Variants of a nanobody against the enamine deaminase RidA

A loop proline, set among hydrophobic and acidic neighbours, marks the site considered here on the enamine deaminase RidA from Alphaproteobacteria. The binder is a nanobody (VHH). Nothing has been assayed, and all structures and effects on binding are model predictions.

Target sequence: MGGNMPTRFFDPKNVSTRSIPYSHGVQVEASSTLLFMSGQVGRGLPHGEILPDFEGQMRQTYANIESVLKDANMTLTNLVKITTYLTDRSNLEAMREIRKEILGDHKPAHTLVIVAGLAFEEYLIEVDCVAAI

Starting binder sequence: QVQLQESGGGLVQPGGSLRLSCAASGFTEPISLMGWVRQAPGEGREWVSAIWTRSGSTYYADSVKGRFTIARDNVKNTLYLLMDSLKSDDTAVYYCARRARVDRATGTRKMYWGQGTQVTVSS

The predicted pose of the binder on its target:
Amino acid sequence: MGGNMPTRFFDPKNVSTRSIPYSHGVQVEASSTLLFMSGQVGRGLPHGEILPDFEGQMRQTYANIESVLKDANMTLTNLVKITTYLTDRSNLEAMREIRKEILGDHKPAHTLVIVAGLAFEEYLIEVDCVAAI
Amino acid sequence: QVQLQESGGGLVQPGGSLRLSCAASGFTEPISLMGWVRQAPGEGREWVSAIWTRSGSTYYADSVKGRFTIARDNVKNTLYLLMDSLKSDDTAVYYCARRARVDRATGTRKMYWGQGTQVTVSS
């Protein structure tokens, strides 16, 4: 009796819940197809330019994520874990607003950290994702 | 103490050219990005062009590619924007901007702005 059980997004009773767009746990069945993605940054094709502003980089980052998902026949609703790396705390509010716009009511597990730097100084954000279907 | 001073703006006819300059002084912290941001009446600010100081990579907004050139003179500590084939849509206040490298104590990158120089393109 292998499961076609749906992926379960949940918050335990005894853990603080905030109005942030994530779940405390996401449980994926062993029969699922998993997609592990390389971290994405705000560098787009075809020219590989990077926008100077945070909003531009974040939107390009998620466009790149969607491209990877599409090649795996997945959408943003298949994201189960997101890790977001920022290099500037002043971008926290903008990150939260843009993320809510992009993900809507979808609440994958989420880790957010402010880091000393990313691979190149130009990068203001990097997003690492796991998806399942 | 920290100062960015723009010059070179003015009134020009369509098809004309201008060179904006931005002289910088008093900076003691490392800068990661230098560039130009414009604001037309009733609009938000738009990055026009920028240089990433370590890599030398440049950015140009699509609306100005092929017409504008950003250049840097490290000896004079001056940033330039060479604007050719100007259009009425280029009318705006142009601000010189710098972004510092991340301040490890605060986790933020400070922005510095000049006072702006008006560019008006009209016949």

Numbering runs sequentially along each chain and follows no antibody scheme. In the starting design, binder W47, W52 and Y59 surround that proline, target P52, and binder R99 hydrogen-bonds to its backbone. The binder's CDR3 runs past target T87, D88 and R89, while binder R54 and R101 pair with target E121. Each variant is built on and compared with the current lead, initially this design.

For R101Y with G107S, both in CDR3, the prediction is essentially no difference, and neither edit is kept. Tyrosine gives up the arginine's salt bridge to target E121, while serine loses the backbone hydrogen bond to target R89 and only grazes that region. New contacts elsewhere, including binder W47 against target D53, may compensate.

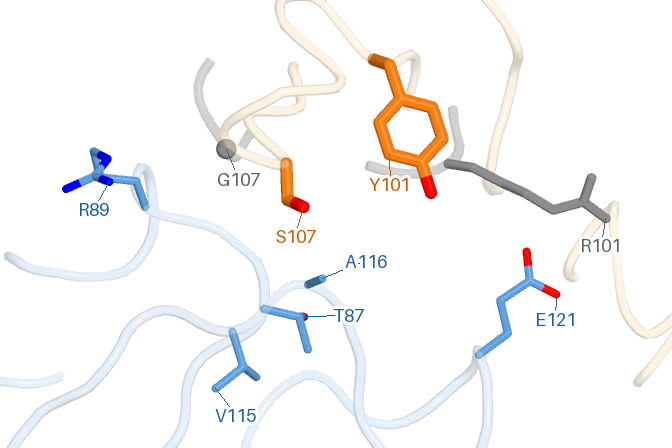
G107S and R101Y near target T87, R89, V115, A116 and E121, with old side chains gray, new ones orange and target residues blue. These views use one predicted model apiece and draw its polar contacts as dashes; the discussion ignores those that don't recur across predictions.

If the binder is given R109N in CDR3, it will likely bind about as well as before, so the current lead stands. Asparagine trades a hydrogen bond to target T87 for hydrogen bonding to target D88, plausibly an even exchange, although contacts around target E121 also shift.

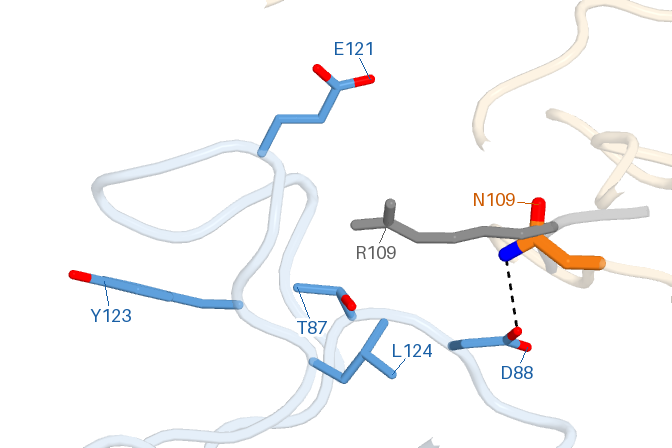
R109N with target T87, D88, E121, Y123 and L124.

Against the current lead, the CDR2 pair A50Y and Y59R is computed to be far worse and is dropped. Binder A50 only brushes target P52, and binder Y59 lies against target L51 and P52. The variant cannot be placed reliably, so crowding and the loss of an aromatic surface are only possible explanations.

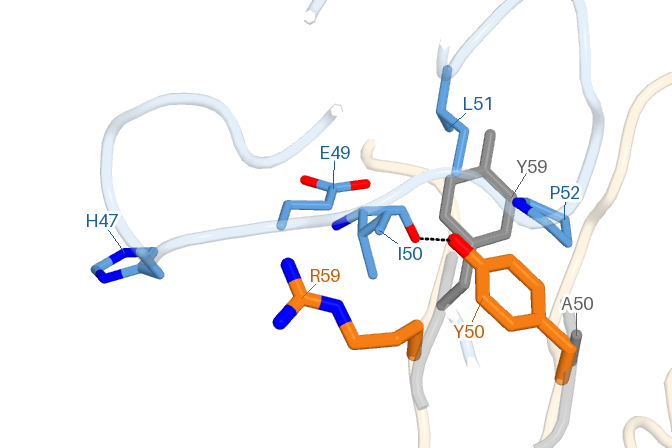
Y59R and A50Y with target H47, E49, I50, L51 and P52.

For A105R with G107L in CDR3, the predicted outcome is a gain of affinity, and this variant becomes the current lead. Leucine preserves the glycine's backbone hydrogen bond to target R89 and adds side-chain contact with target R89 and I114. Binder W47 also gains contact with target D53. Binder position 105 has no lasting contact before or after, so the leucine's nonpolar packing is a plausible cause, though neither edit is tested alone.

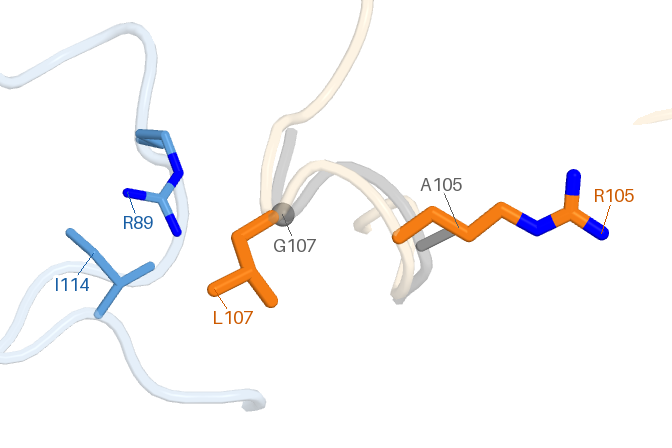
G107L and A105R with target R89 and I114.

The call on A50F with R109N is weaker predicted binding, and both are set aside. Phenylalanine reaches target L51 and P52, and asparagine again bonds to target D88 in place of T87. However, binder W47 loses target D53, and binder Y59 loses target P52. Since R109N alone is neutral in the starting design, the added ring may be displacing its neighbours.

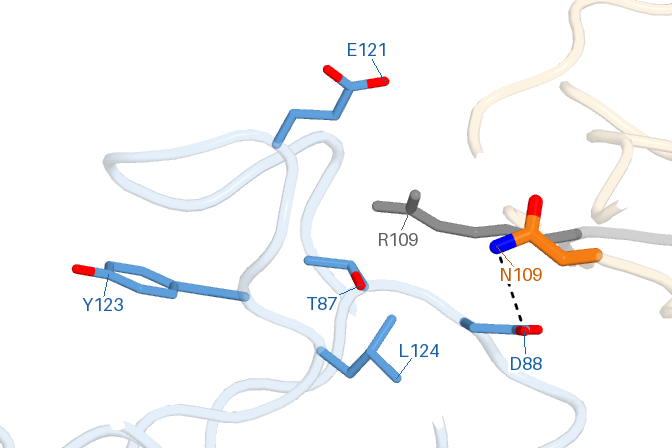
R109N beside target T87, D88, E121, Y123 and L124.

Given W52Y and Y59V in CDR2 and R104P in CDR3, the binder is expected to bind better, and all three edits pass into the current lead. Where tryptophan rests against the proline loop, tyrosine hydrogen-bonds to the backbone of target I50 and L51, which suggests that its hydroxyl suits this exposed main chain. Valine keeps contact with target E49 and P52 but leaves L51. Binder position 104 stays out of steady contact, yet binder V102 and L107 now meet target A116, and binder R109 bonds to the backbone of target Y123. The new proline may help shape CDR3, but the contributions cannot be separated.

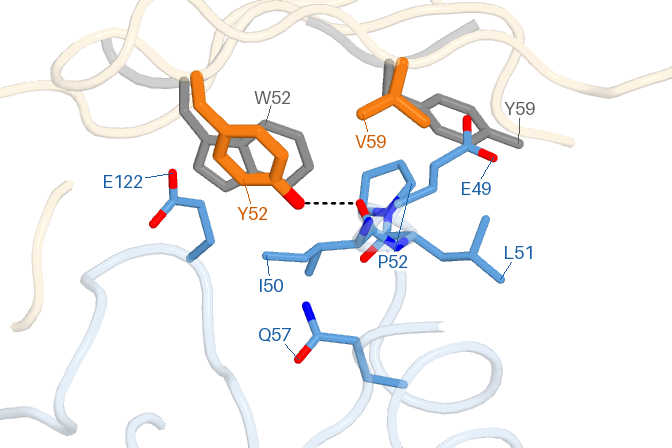
W52Y and Y59V with target E49, I50, L51, P52, Q57 and E122.

Relative to the current lead, R54K and V59F in CDR2 with L107D are modelled as far worse and are discarded. No dependable pose emerges. Binder R54 has little contact to lose, whereas aspartate would put a charge where leucine covers target I114 and A116. Phenylalanine might also fit poorly in the valine's place beside target P52.

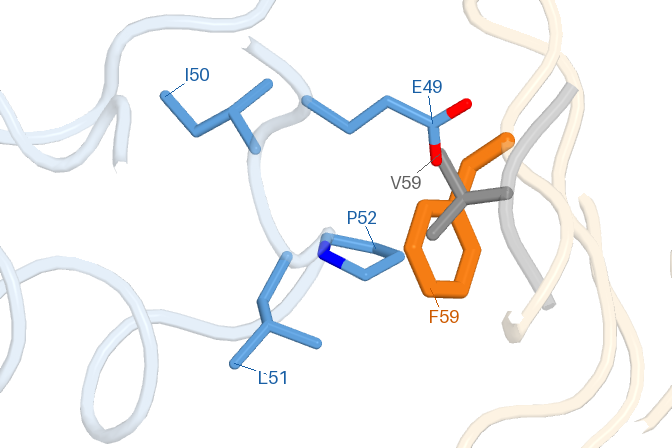
V59F with target E49, I50, L51 and P52.

For R109H alone, the predicted outcome is a large loss of affinity, so arginine stays. In the current lead it hydrogen-bonds to the backbone of target T87, E121 and Y123 and lies against target D88 and L124. Histidine is probably too short to span this network, and the binder adopts another pose, with its H109 bonded to target Q60. The earlier tolerance of asparagine comes from a design in which the network has not formed.

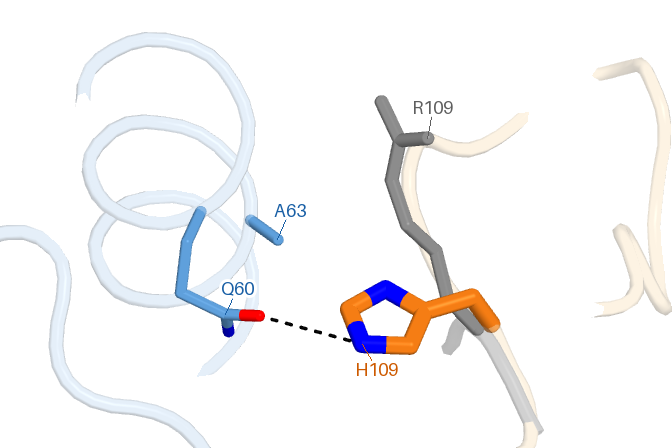
R109H with target Q60 and A63, the old binder laid onto the new pose.

For Y52L with the CDR3 edit R99I, the prediction is much weaker binding, and neither is retained. The model finds no convincing placement. Neither aliphatic side chain can replace the hydrogen bonds that binder Y52 and R99 make to the backbone of target I50, L51 and P52, so either edit could be responsible.

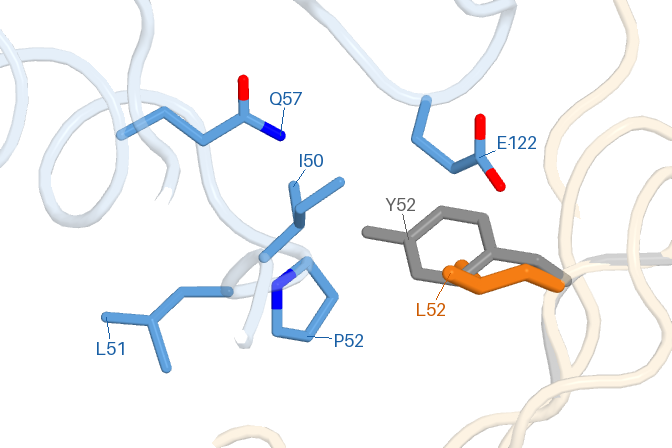
Y52L laid onto the earlier design's pose, with target I50, L51, P52, Q57 and E122.

If the binder receives only R99W, it will likely bind far worse, and the edit is rejected. Arginine bonds to the backbone of target P52 while touching target L124. The variant has no trustworthy pose, but a rigid, neutral indole presumably lacks the reach and charge that suit this acidic neighbourhood.

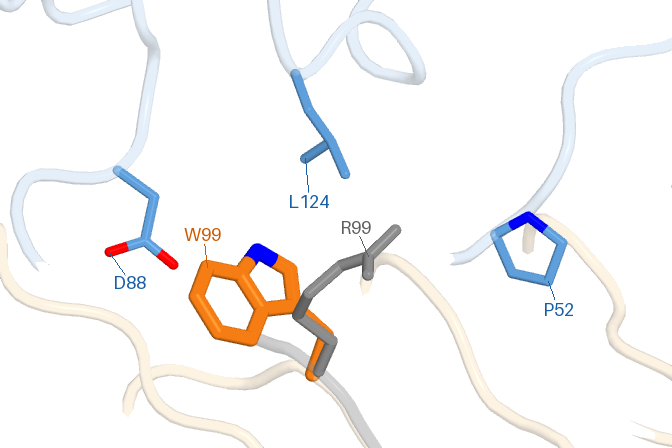
R99W laid onto the earlier design's pose, with target P52, D88 and L124.

Compared with the current lead, V59Y with L107V is predicted to be far worse and is not kept. The complex is too uncertain to assign contacts. A shorter, branched valine may miss target I114 and A116, and tyrosine beside target P52 may no longer fit now that binder position 52 has changed. Neither idea fully explains the result, since the starting binder docks with Y59 and G107.

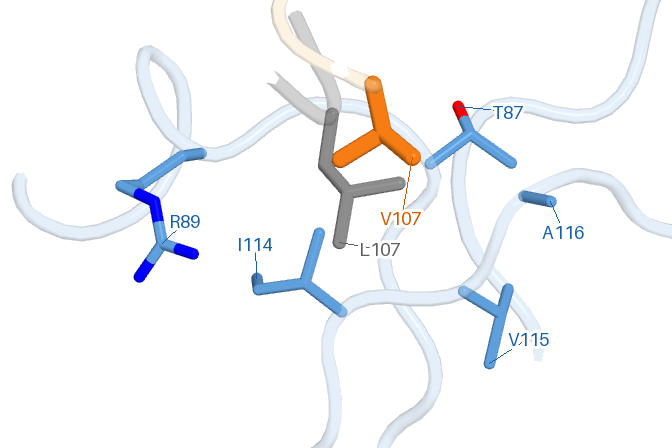
L107V with target T87, R89, I114, V115 and A116.

For S32K in CDR1 with L107E, the computed outcome is a large drop in affinity, leaving the current lead unchanged. Lysine might seem suited to target E121, which the serine touches, but no reliable pose results. As with aspartate, an acid facing nonpolar target I114 and A116 is a reasonable suspect, though its effect is not isolated.

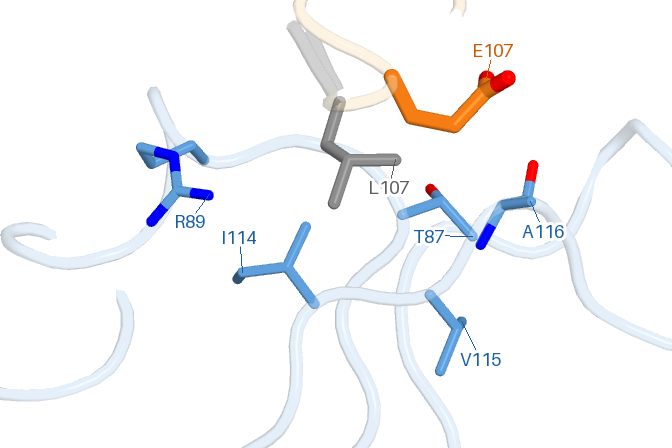
L107E with target T87, R89, I114, V115 and A116.

The call on S55K in CDR2 is stronger predicted binding, and the edit joins the current lead. The serine's hydrogen bond to target E122 disappears and lysine finds no steady partner, while neighbouring binder R54 settles against target F120. Direct contacts of the lysine do not explain the gain. It may reflect that rearrangement or a longer-range attraction to target E121 and E122.

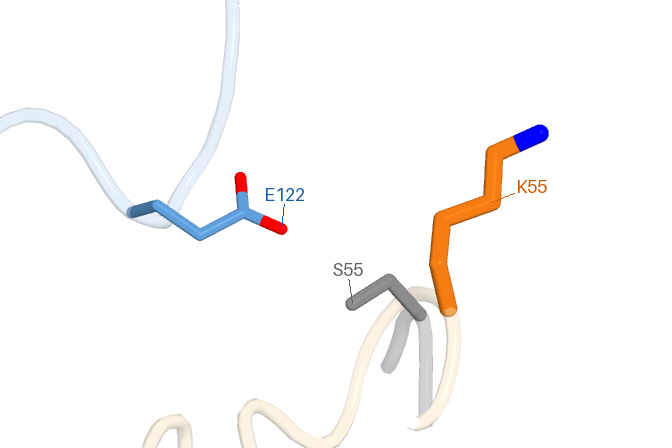
S55K with target E122.

With L33F in CDR1, Y52L and R109K, the binder is expected to bind far worse, and none is carried forward. The variant cannot be docked with confidence. Phenylalanine adds bulk where binder L33 meets target P52, and leucine removes the tyrosine's hydroxyl. Lysine keeps the charge but lacks the arginine's broad hydrogen-bonding group, which links target T87, E121 and Y123. Any of these changes could contribute.

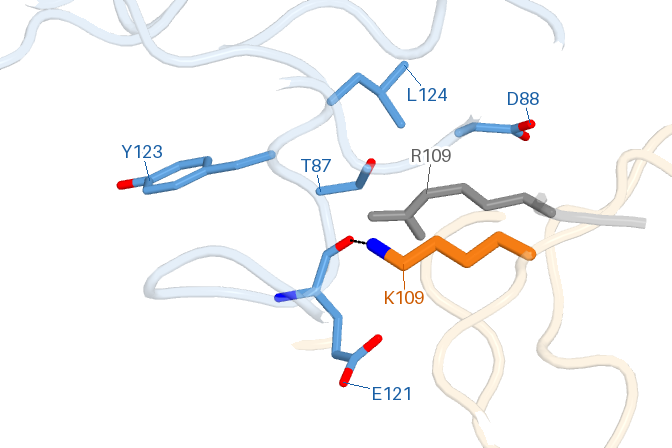
R109K with target T87, D88, E121, Y123 and L124.

Set against the current lead, R54L with R109Y is computed to be far worse and is dropped. Binder R54 touches target F120 and forms a salt bridge with target E122, whereas leucine holds no contact. Tyrosine leaves the arginine's network for target Q60 in a different pose. The resemblance to R109H suggests that losing binder R109 drives the move.

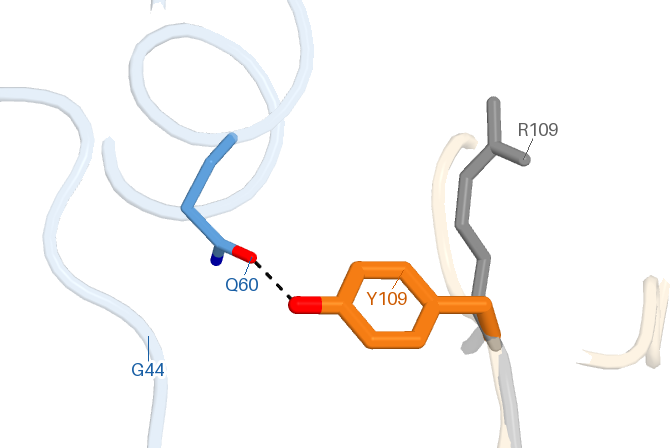
R109Y with target G44 and Q60, the old binder laid onto the new pose.

For R54N with R99Y, the predicted outcome is a steep loss of affinity, so both arginines remain. There is no credible pose to inspect. The edits remove positive charge facing an acidic surface and probably sacrifice the links to target E122 and the P52 backbone, in line with the other replacements of binder R99.

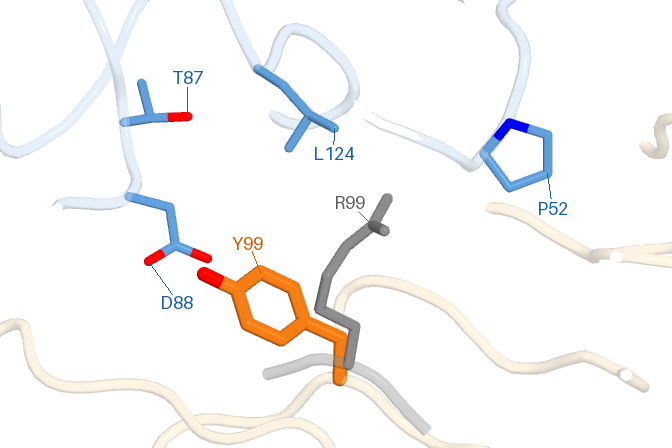
R99Y laid onto the earlier design's pose, with target P52, T87, D88 and L124.

For V59H with the CDR3 edits V102I and T106Y, the prediction is much weaker binding, and the current lead stands. Histidine hydrogen-bonds to target E49 and still touches target P52, isoleucine keeps the valine's contacts with target T87 and A116, and tyrosine keeps the backbone bond to target R89. These largely preserved contacts do not account for the loss.

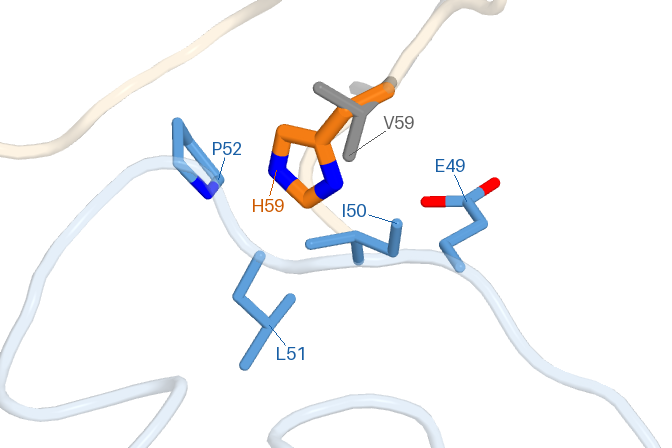
V59H with target E49, I50, L51 and P52.

The best design overall carries W52Y, S55K, Y59V, R104P, A105R and G107L. It is predicted to bind far better than the start, with moderate confidence in the modelled interface.

Final binder sequence: QVQLQESGGGLVQPGGSLRLSCAASGFTEPISLMGWVRQAPGEGREWVSAIYTRKGSTVYADSVKGRFTIARDNVKNTLYLLMDSLKSDDTAVYYCARRARVDPRTLTRKMYWGQGTQVTVSS

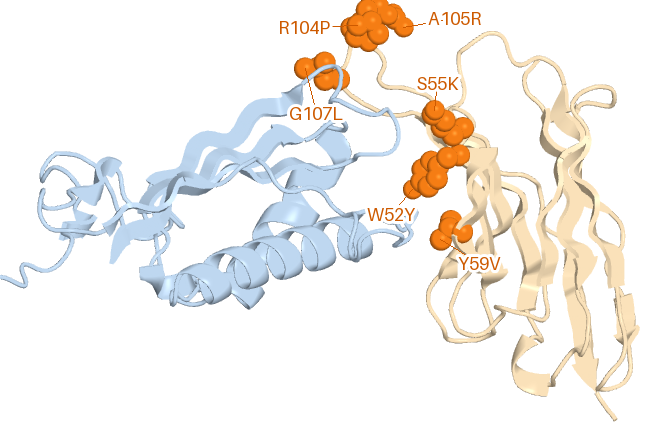
The whole final complex, with the target pale blue, the binder pale orange and side chains that differ from the start as orange spheres.

The predictions favor a binder that hydrogen-bonds to this target's exposed loop backbone: tyrosine at binder position 52 for target I50 and L51, arginine at 99 for target P52, and arginine at 109 for target T87, E121 and Y123. Nonpolar contact supports these bonds, with binder L107 over target I114 and A116, and binder L33, W47 and V59 around target P52. Positive charge at binder positions 54 and 55 appears to suit the nearby target glutamates. Binder P104 and R105 accompany predicted gains, but their own value is untested.

The predictions disfavor replacing binder R99, or R109 once its network is established. On weaker evidence from combined edits, they also disfavor aromatic bulk at binder position 50, leucine at 52, a ring at 59 alongside Y52, and an acid or valine at 107.